Engineer: The target is a DUF302 domain-containing protein from Nitratidesulfovibrio: MIEARSGGVVCVTCQGTVPEVWERLLRTLDDMSVPVFCTVDHAANAERAGLRMPATRVVTFGNPAVGTLLMLEAASIAMDLPLRMLVREAEGVTVLSYARPEALAARHGIDPSFPPVEKVSTFMAGLAESVRTGR

The starting design is an 87-residue minibinder: MHHHHYSGITREEYNRLLSAALDLLFALQREEELDLDKYSPDERIVIIKIARFFKDDKEELKKVVGGMFVEALRIALEEFAKEKAAQ

This is the structural model for those sequences.
Amino acid sequence: MIEARSGGVVCVTCQGTVPEVWERLLRTLDDMSVPVFCTVDHAANAERAGLRMPATRVVTFGNPAVGTLLMLEAASIAMDLPLRMLVREAEGVTVLSYARPEALAARHGIDPSFPPVEKVSTFMAGLAESVRTGR
Amino acid sequence: MHHHHYSGITREEYNRLLSAALDLLFALQREEELDLDKYSPDERIVIIKIARFFKDDKEELKKVVGGMFVEALRIALEEFAKEKAAQ
């Protein structure tokens, strides 16, 4: 089940631990031939600074053709690309989150009905559902 | 490349043609076939023009998820617009 929150962030509760959901996310992106650009382990970064926080991982990914079309429509959207998903531990469950593509587009004056926005929105929702359920 | 208004193509037309072209991009990425019967004649023309750039090279199709698709789209829309204007 996908739980949308106000402010343009989608959060869904996932089956499995953070490591299990994280590996599933990366596997799913690989199976879909979606390029991954980088990953960030915020909890590991916090530990290097002598601090502790719950498991928190981010992956950035995207189809360069789609990203280019978005940036040609409004160059400033480059500050919010590539797309990303967050996997974190919250109160004993794993939560997957991403920015709602329509909200990202709106920040930069892109009409949410612009086809790259619509296609990305469908893609992100489908990816989240696949990762949520383990299918 | 920057967003262009192609002669004889409205913004609404551009969006419809772009939406169809993106369907082709995702189908190529997933190694799936696109059902052309679901598209208007103009959309089919643009899809076919783009698809010609990737004919007979599956490995190239997987790798062209970037700049080559955008260039193919640009060329296809330019040719489509010229052909439409010549009618």

Where do they meet?

Analyst: The binder's first helix lies along target Phe114, Pro115, Pro116 and Lys119, while its third helix meets the target helix bearing Ala65, Thr68 and Leu69. Every structure and outcome here is a computed prediction, with no laboratory measurement behind it. Each variant is built on the incumbent, the best design so far, and compared with it.

Engineer: Binder Leu22, in the first helix, rests against target Pro115, Pro116 and Lys119. Say what L22V does to the interaction.

Analyst: Nothing notable; the interaction is predicted to hold. The shorter valine keeps only Lys119, but binder Leu18 picks up target Leu69, which may compensate. The starting design remains the incumbent.

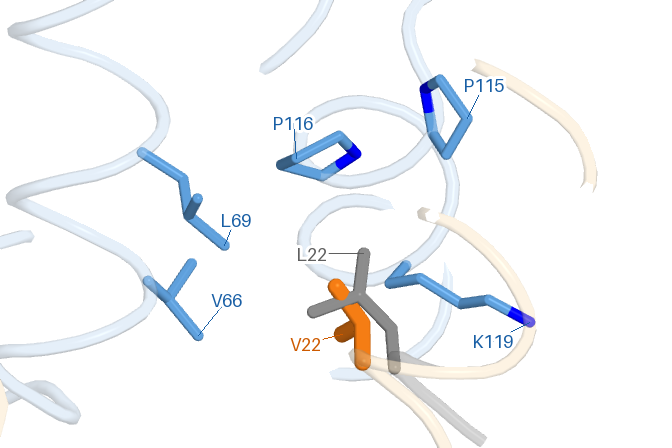
L22V beside target Val66, Leu69, Pro115, Pro116 and Lys119, with the old side chain gray, the new one orange and target residues blue. In every panel, a dashed line is a polar contact in that particular model; the discussion ignores those that don't recur across predictions.

Engineer: Binder Leu73, in the third helix, just grazes target Leu69. Would L73R be a step backward?

Analyst: Yes, predicted binding worsens sharply, and the binder can no longer be placed reliably. A long, charged side chain may be hard to accommodate beside that nonpolar leucine. The mutation is dropped.

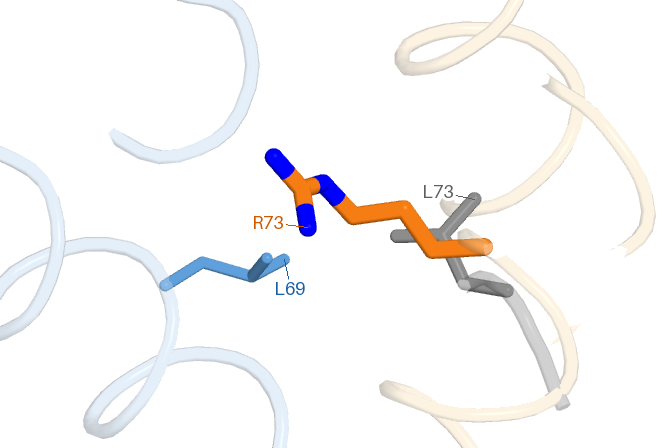
L73R near target Leu69.

Engineer: Binder Met1 has no consistent contact, Leu18 lies against target Phe114, Pro115 and Pro116, and Phe26 against target Val66 and Lys119. Would binding be better or worse after M1K, L18I and F26I together?

Analyst: Worse, by the prediction, so none stays. Lys1 brushes target Gly109, Ile18 keeps only Pro116, and Ile26 only Lys119. Binder Leu22 gains target Leu69, but hydrogen bonds from binder Ser19 to target Lys119 and from binder Gln29 to the backbone of target Ser33 disappear. The isoleucines may cover this surface less well, though no mutation can be singled out.

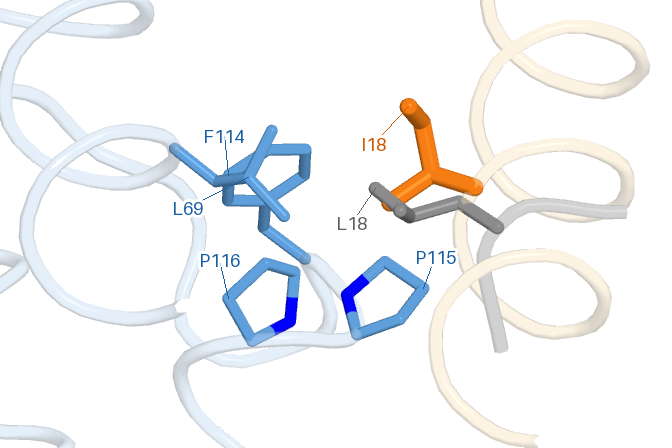
L18I beside target Leu69, Phe114, Pro115 and Pro116.

Engineer: What does F26E alone do, replacing that ring against target Val66 and Lys119?

Analyst: The modelled interaction stays about the same. Glu26 forms a salt bridge with Lys119, while the Val66 contact and those same hydrogen bonds from binder Ser19 and Gln29 are lost. The charge pair plausibly offsets the losses. The incumbent stays.

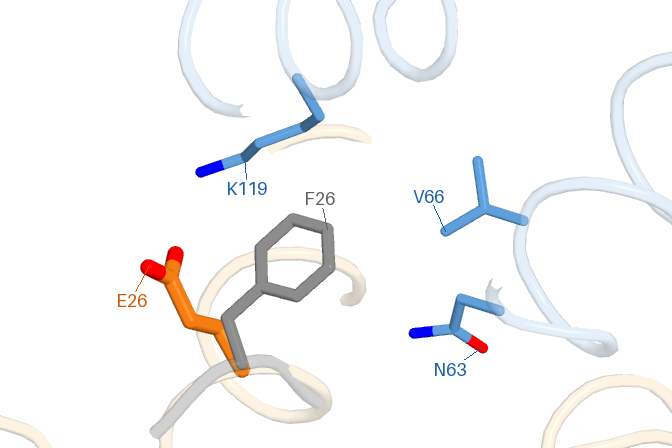
F26E near target Asn63, Val66 and Lys119.

Engineer: Binder Asn15 touches target Pro115, and Leu22 has both prolines and Lys119. Would N15Y with L22M be a step backward?

Analyst: No, a predicted step forward, and this becomes the incumbent. Tyr15 spreads over target Ser113, Phe114 and Pro115. Met22 keeps the leucine's partners and adds target Val66 and Leu69. Binder Arg11 switches its salt bridge from target Glu73 to Asp111, while binder Gln29 loses its bond to Ser33 and binder Phe69 leaves target Ala65. A broad ring and a long, flexible side chain probably cover more nonpolar surface, but the gain belongs to the pair.

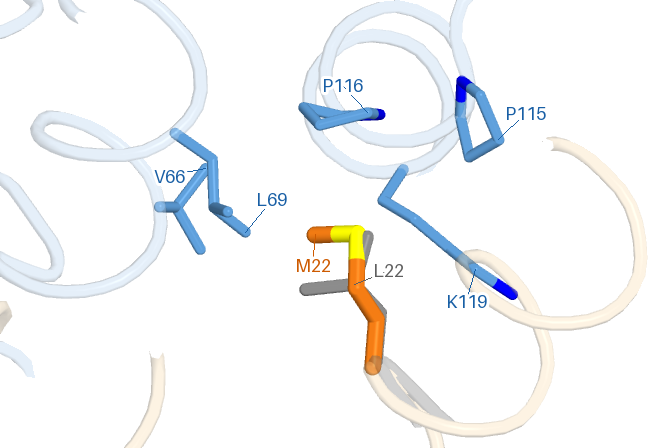
L22M among target Val66, Leu69, Pro115, Pro116 and Lys119.

Engineer: Binder Leu18 sits on target Phe114 and the prolines, and Gln29 hydrogen-bonds to target Asn63. Better or worse after L18Y and Q29I?

Analyst: Much worse in the prediction, and both are discarded. Tyr18 keeps the same partners, but Ile29 cannot make that bond and only skims target Ala65. Binder Tyr15 gains a hydrogen bond to target Asp111, and binder Phe69 meets target Leu69. However, binder Ser19 loses its bond to Lys119, Met22 loses target Val66, and Val70 loses target Thr68. Extra bulk at 18 or the missing polar group at 29 could be responsible.

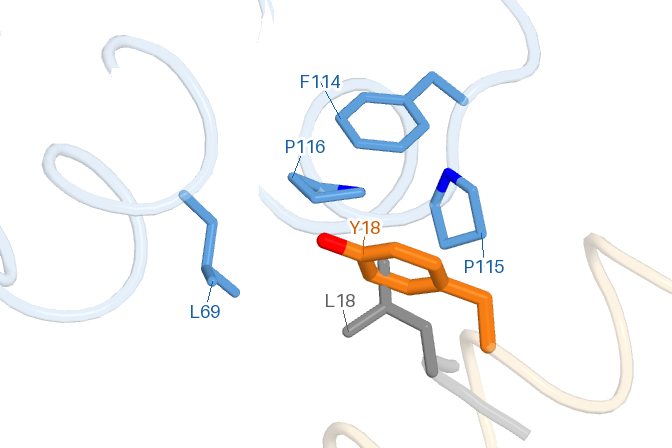
L18Y beside target Leu69, Phe114, Pro115 and Pro116.

Engineer: Binder Gly66, in the third helix, lightly touches target Pro64, Ala65 and Thr68. Say what G66A does.

Analyst: It greatly loosens the predicted interaction and is set aside. Yet the new methyl group nestles against Pro64 and Ala65, and binder Phe69 regains Ala65. These contacts don't explain the loss.

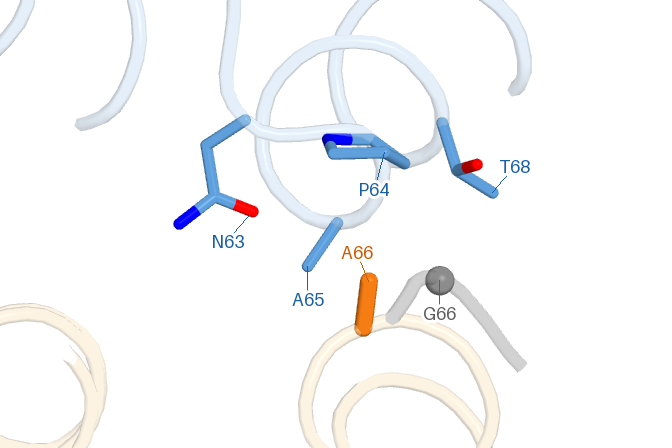
G66A near target Asn63, Pro64, Ala65 and Thr68.

Engineer: Binder Phe26 covers target Val66 and Lys119, Val70 meets target Thr68 and Leu69, and Leu73 grazes Leu69. Would F26Q, V70M and L73I together be a setback?

Analyst: Yes, a large predicted one, leaving no dependable binding arrangement. Altering both contacting helices at once may spoil the fit, but the cause can't be separated out. The incumbent stands.

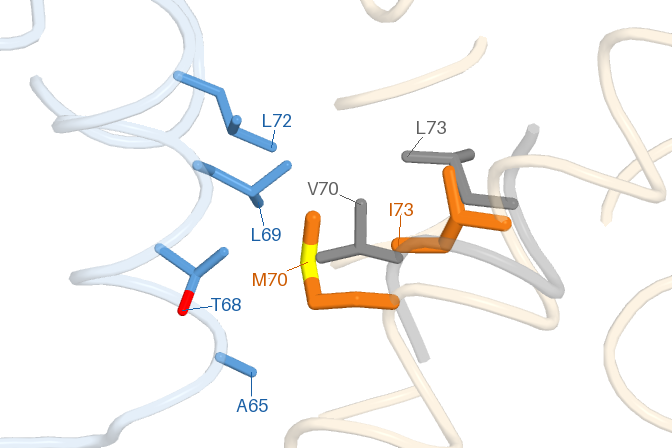
V70M and L73I near target Ala65, Thr68, Leu69 and Leu72.

Engineer: Binder Met22 spans target Val66, Leu69, the two prolines and Lys119. Does M22Q bind better or worse?

Analyst: Far worse, as computed, with the binder's placement uncertain. Glutamine has similar length, but its amide would probably be buried among nonpolar groups without good hydrogen-bond partners. Methionine stays.

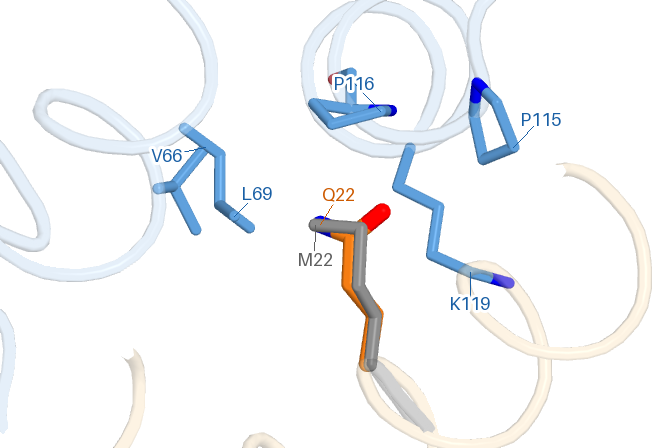
M22Q among target Val66, Leu69, Pro115, Pro116 and Lys119.

Engineer: Binder Ser19 touches target Pro115 and hydrogen-bonds to Lys119. What does S19Q do?

Analyst: It weakens predicted binding greatly, so serine is retained. Gln19 keeps Pro115 but loses the bond, perhaps because it is too long to position its polar end. That bond also vanishes with F26E at no net cost, so its loss may be only part of the explanation.

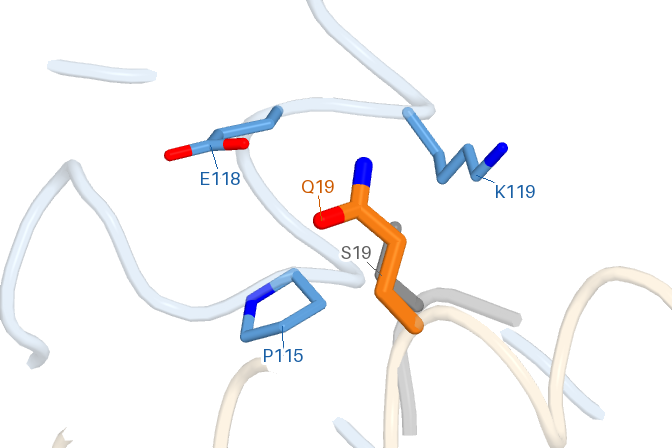
S19Q near target Pro115, Glu118 and Lys119.

Engineer: Binder Asp23 forms a salt bridge with target Lys119. Would D23E be a step backward?

Analyst: Yes, a long one in the prediction, and no trustworthy complex emerges. The charge is unchanged, so the extra methylene may put the carboxylate in the wrong place, though that is only an inference. Aspartate stays.

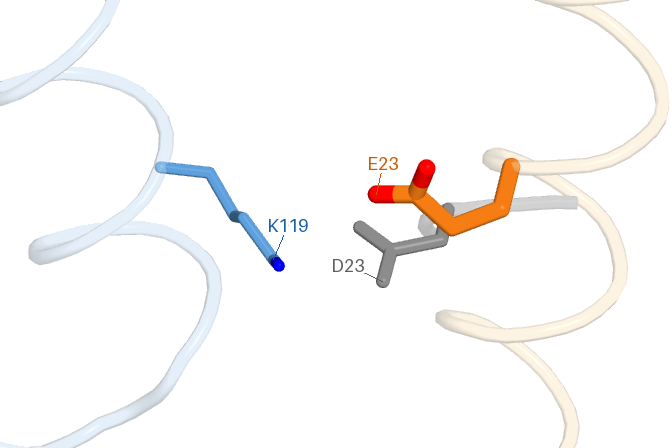
D23E near target Lys119, with the variant laid onto the earlier design's pose.

Engineer: Return to binder Met22, reaching from target Val66 and Leu69 across to the prolines and Lys119. Better or worse after M22V?

Analyst: Worse, according to the prediction, and it isn't kept. Val22 reaches only Lys119, although binder Gln29 gains contact with target Ser33. Since valine roughly matches leucine in the starting design, this suggests methionine's longer reach contributes something of its own.

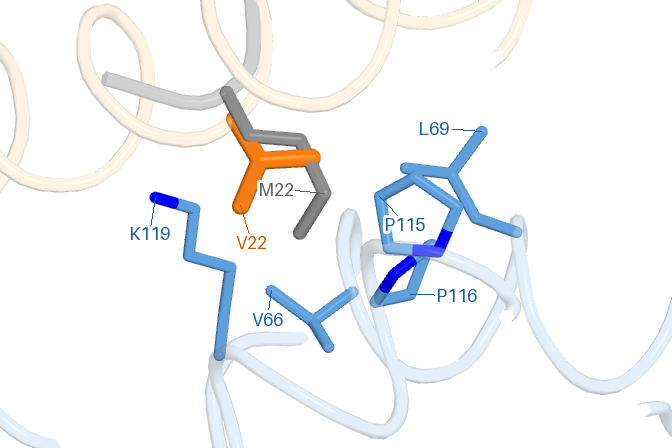
M22V beside target Val66, Leu69, Pro115, Pro116 and Lys119.

Engineer: Binder His4, in a loop, touches and hydrogen-bonds to target Glu73. Arg11 pairs with target Asp111, and Asp23 with Lys119. Say what H4Q, R11I and D23P do together.

Analyst: They loosen the predicted interaction severely, and the binder finds no convincing position. The charges behind both salt bridges are removed, and proline tends to disrupt a helix. Any of these could matter, and all three mutations are dropped.

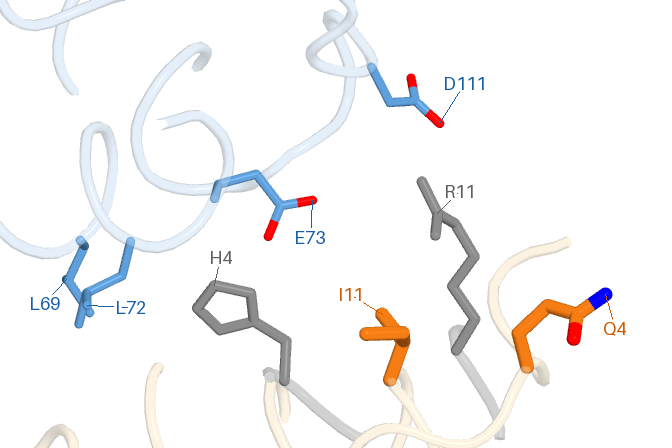
H4Q and R11I near target Leu69, Leu72, Glu73 and Asp111, with the variant laid onto the earlier design's pose.

Engineer: Binder Tyr15 lies over target Ser113, Phe114 and Pro115. Would Y15F be a step backward?

Analyst: Yes, predicted binding worsens, so tyrosine remains. Phe15 keeps those partners and adds Asp111, while binder Gln29 regains its Ser33 bond and binder Phe69 returns to target Ala65. The contacts don't account for the decline, though the hydroxyl may suit the polar edge near Asp111 and Ser113.

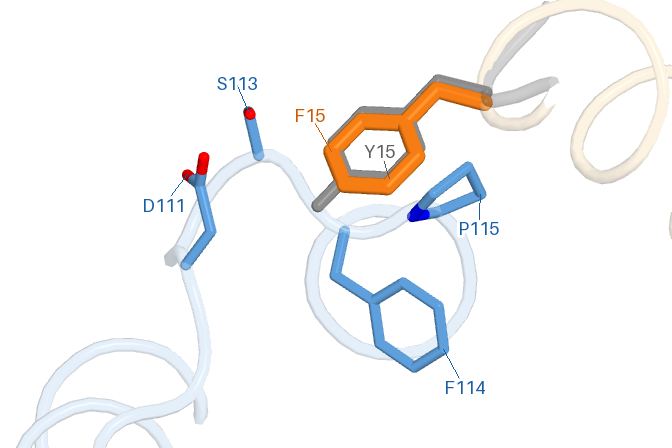
Y15F beside target Asp111, Ser113, Phe114 and Pro115.

Engineer: Binder Tyr14 brushes target Phe114, Tyr15 covers Ser113 through Pro115, and Phe26 meets target Val66 and Lys119. Better or worse with Y14H, Y15F and F26Y?

Analyst: Much worse, as modelled, and the incumbent holds. His14 has no lasting contact, while Phe15 and Tyr26 keep their predecessors' partners. The drop exceeds that of Y15F alone, so the other mutations probably add to it, but the contacts hardly show how.

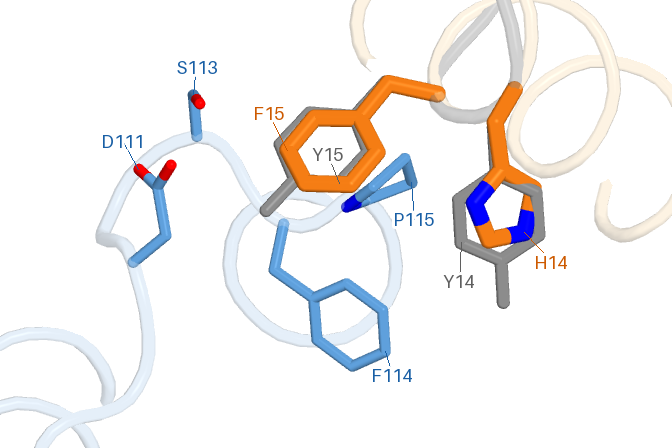
Y15F and Y14H near target Asp111, Ser113, Phe114 and Pro115.

Engineer: Binder Met68, in the third helix, makes no consistent contact with the target. What does M68N do?

Analyst: It tightens the predicted interaction and gives a new incumbent. Asn68 makes no regular contact either, so the interface offers no explanation. An indirect effect on the binder's own helix is possible.

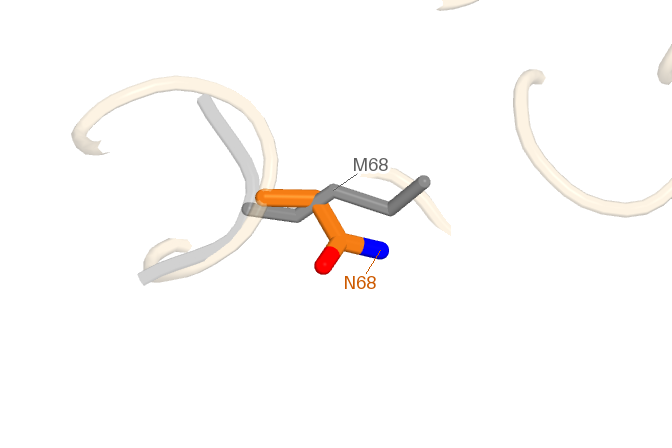
M68N, with no target residue close enough to be drawn.

Engineer: Binder Arg11 pairs with target Asp111, binder Val65 in a loop touches target Pro64, and binder Gly66 skims target Pro64 and Ala65. Would R11K, V65T and G66A together be a step backward?

Analyst: No, the prediction improves, and all three are kept. Lys11 preserves the salt bridge, Thr65 lets go of the target, and Ala66 settles against Pro64 and Ala65. Binder Tyr15 also gains contact with Asp111. G66A alone does badly in the earlier incumbent, so its effect may depend on its neighbours, including Thr65 and Asn68. No single mutation can take the credit.

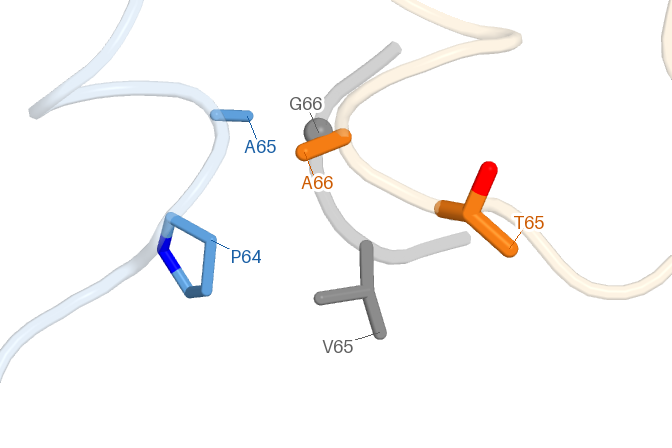
G66A and V65T beside target Pro64 and Ala65.

Engineer: Which design is best overall?

Analyst: That one, carrying R11K, N15Y, L22M, V65T, G66A and M68N. It is predicted to bind far better than the start, with a confidently modelled interface.

Its sequence is: MHHHHYSGITKEEYYRLLSAAMDLLFALQREEELDLDKYSPDERIVIIKIARFFKDDKEELKKVTAGNFVEALRIALEEFAKEKAAQ

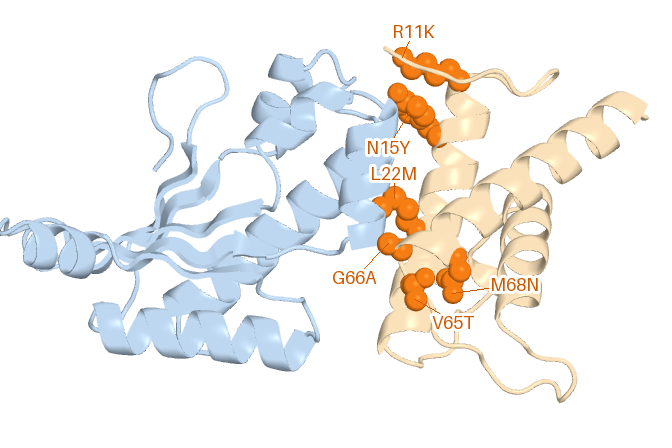
The whole final complex, with the target pale blue, the binder pale orange and side chains that differ from the start as orange spheres.

Engineer: So what does this target want from a binder?

Analyst: The predictions favor a helix that covers target Phe114, Pro115 and Pro116 with binder Tyr15 and Leu18, and uses a long nonpolar Met22 to reach across to target Val66 and Leu69. Around that core, they favor a positive side chain at binder position 11 for target Asp111, and short polar residues, Ser19 and Asp23, for target Lys119. Binder Phe26 meets that lysine too, though glutamate does about as well in the starting design, and Gln29 bonds to target Asn63. On the third helix, compact Ala66 and Val70 meet target Pro64, Ala65 and Thr68, with the alanine favored only alongside other changes. Asn68 is preferred despite lacking direct contact.

The predictions argue against glutamine or valine in place of Met22, longer side chains at binder positions 19 and 23, removing the Tyr15 hydroxyl, and arginine at binder position 73.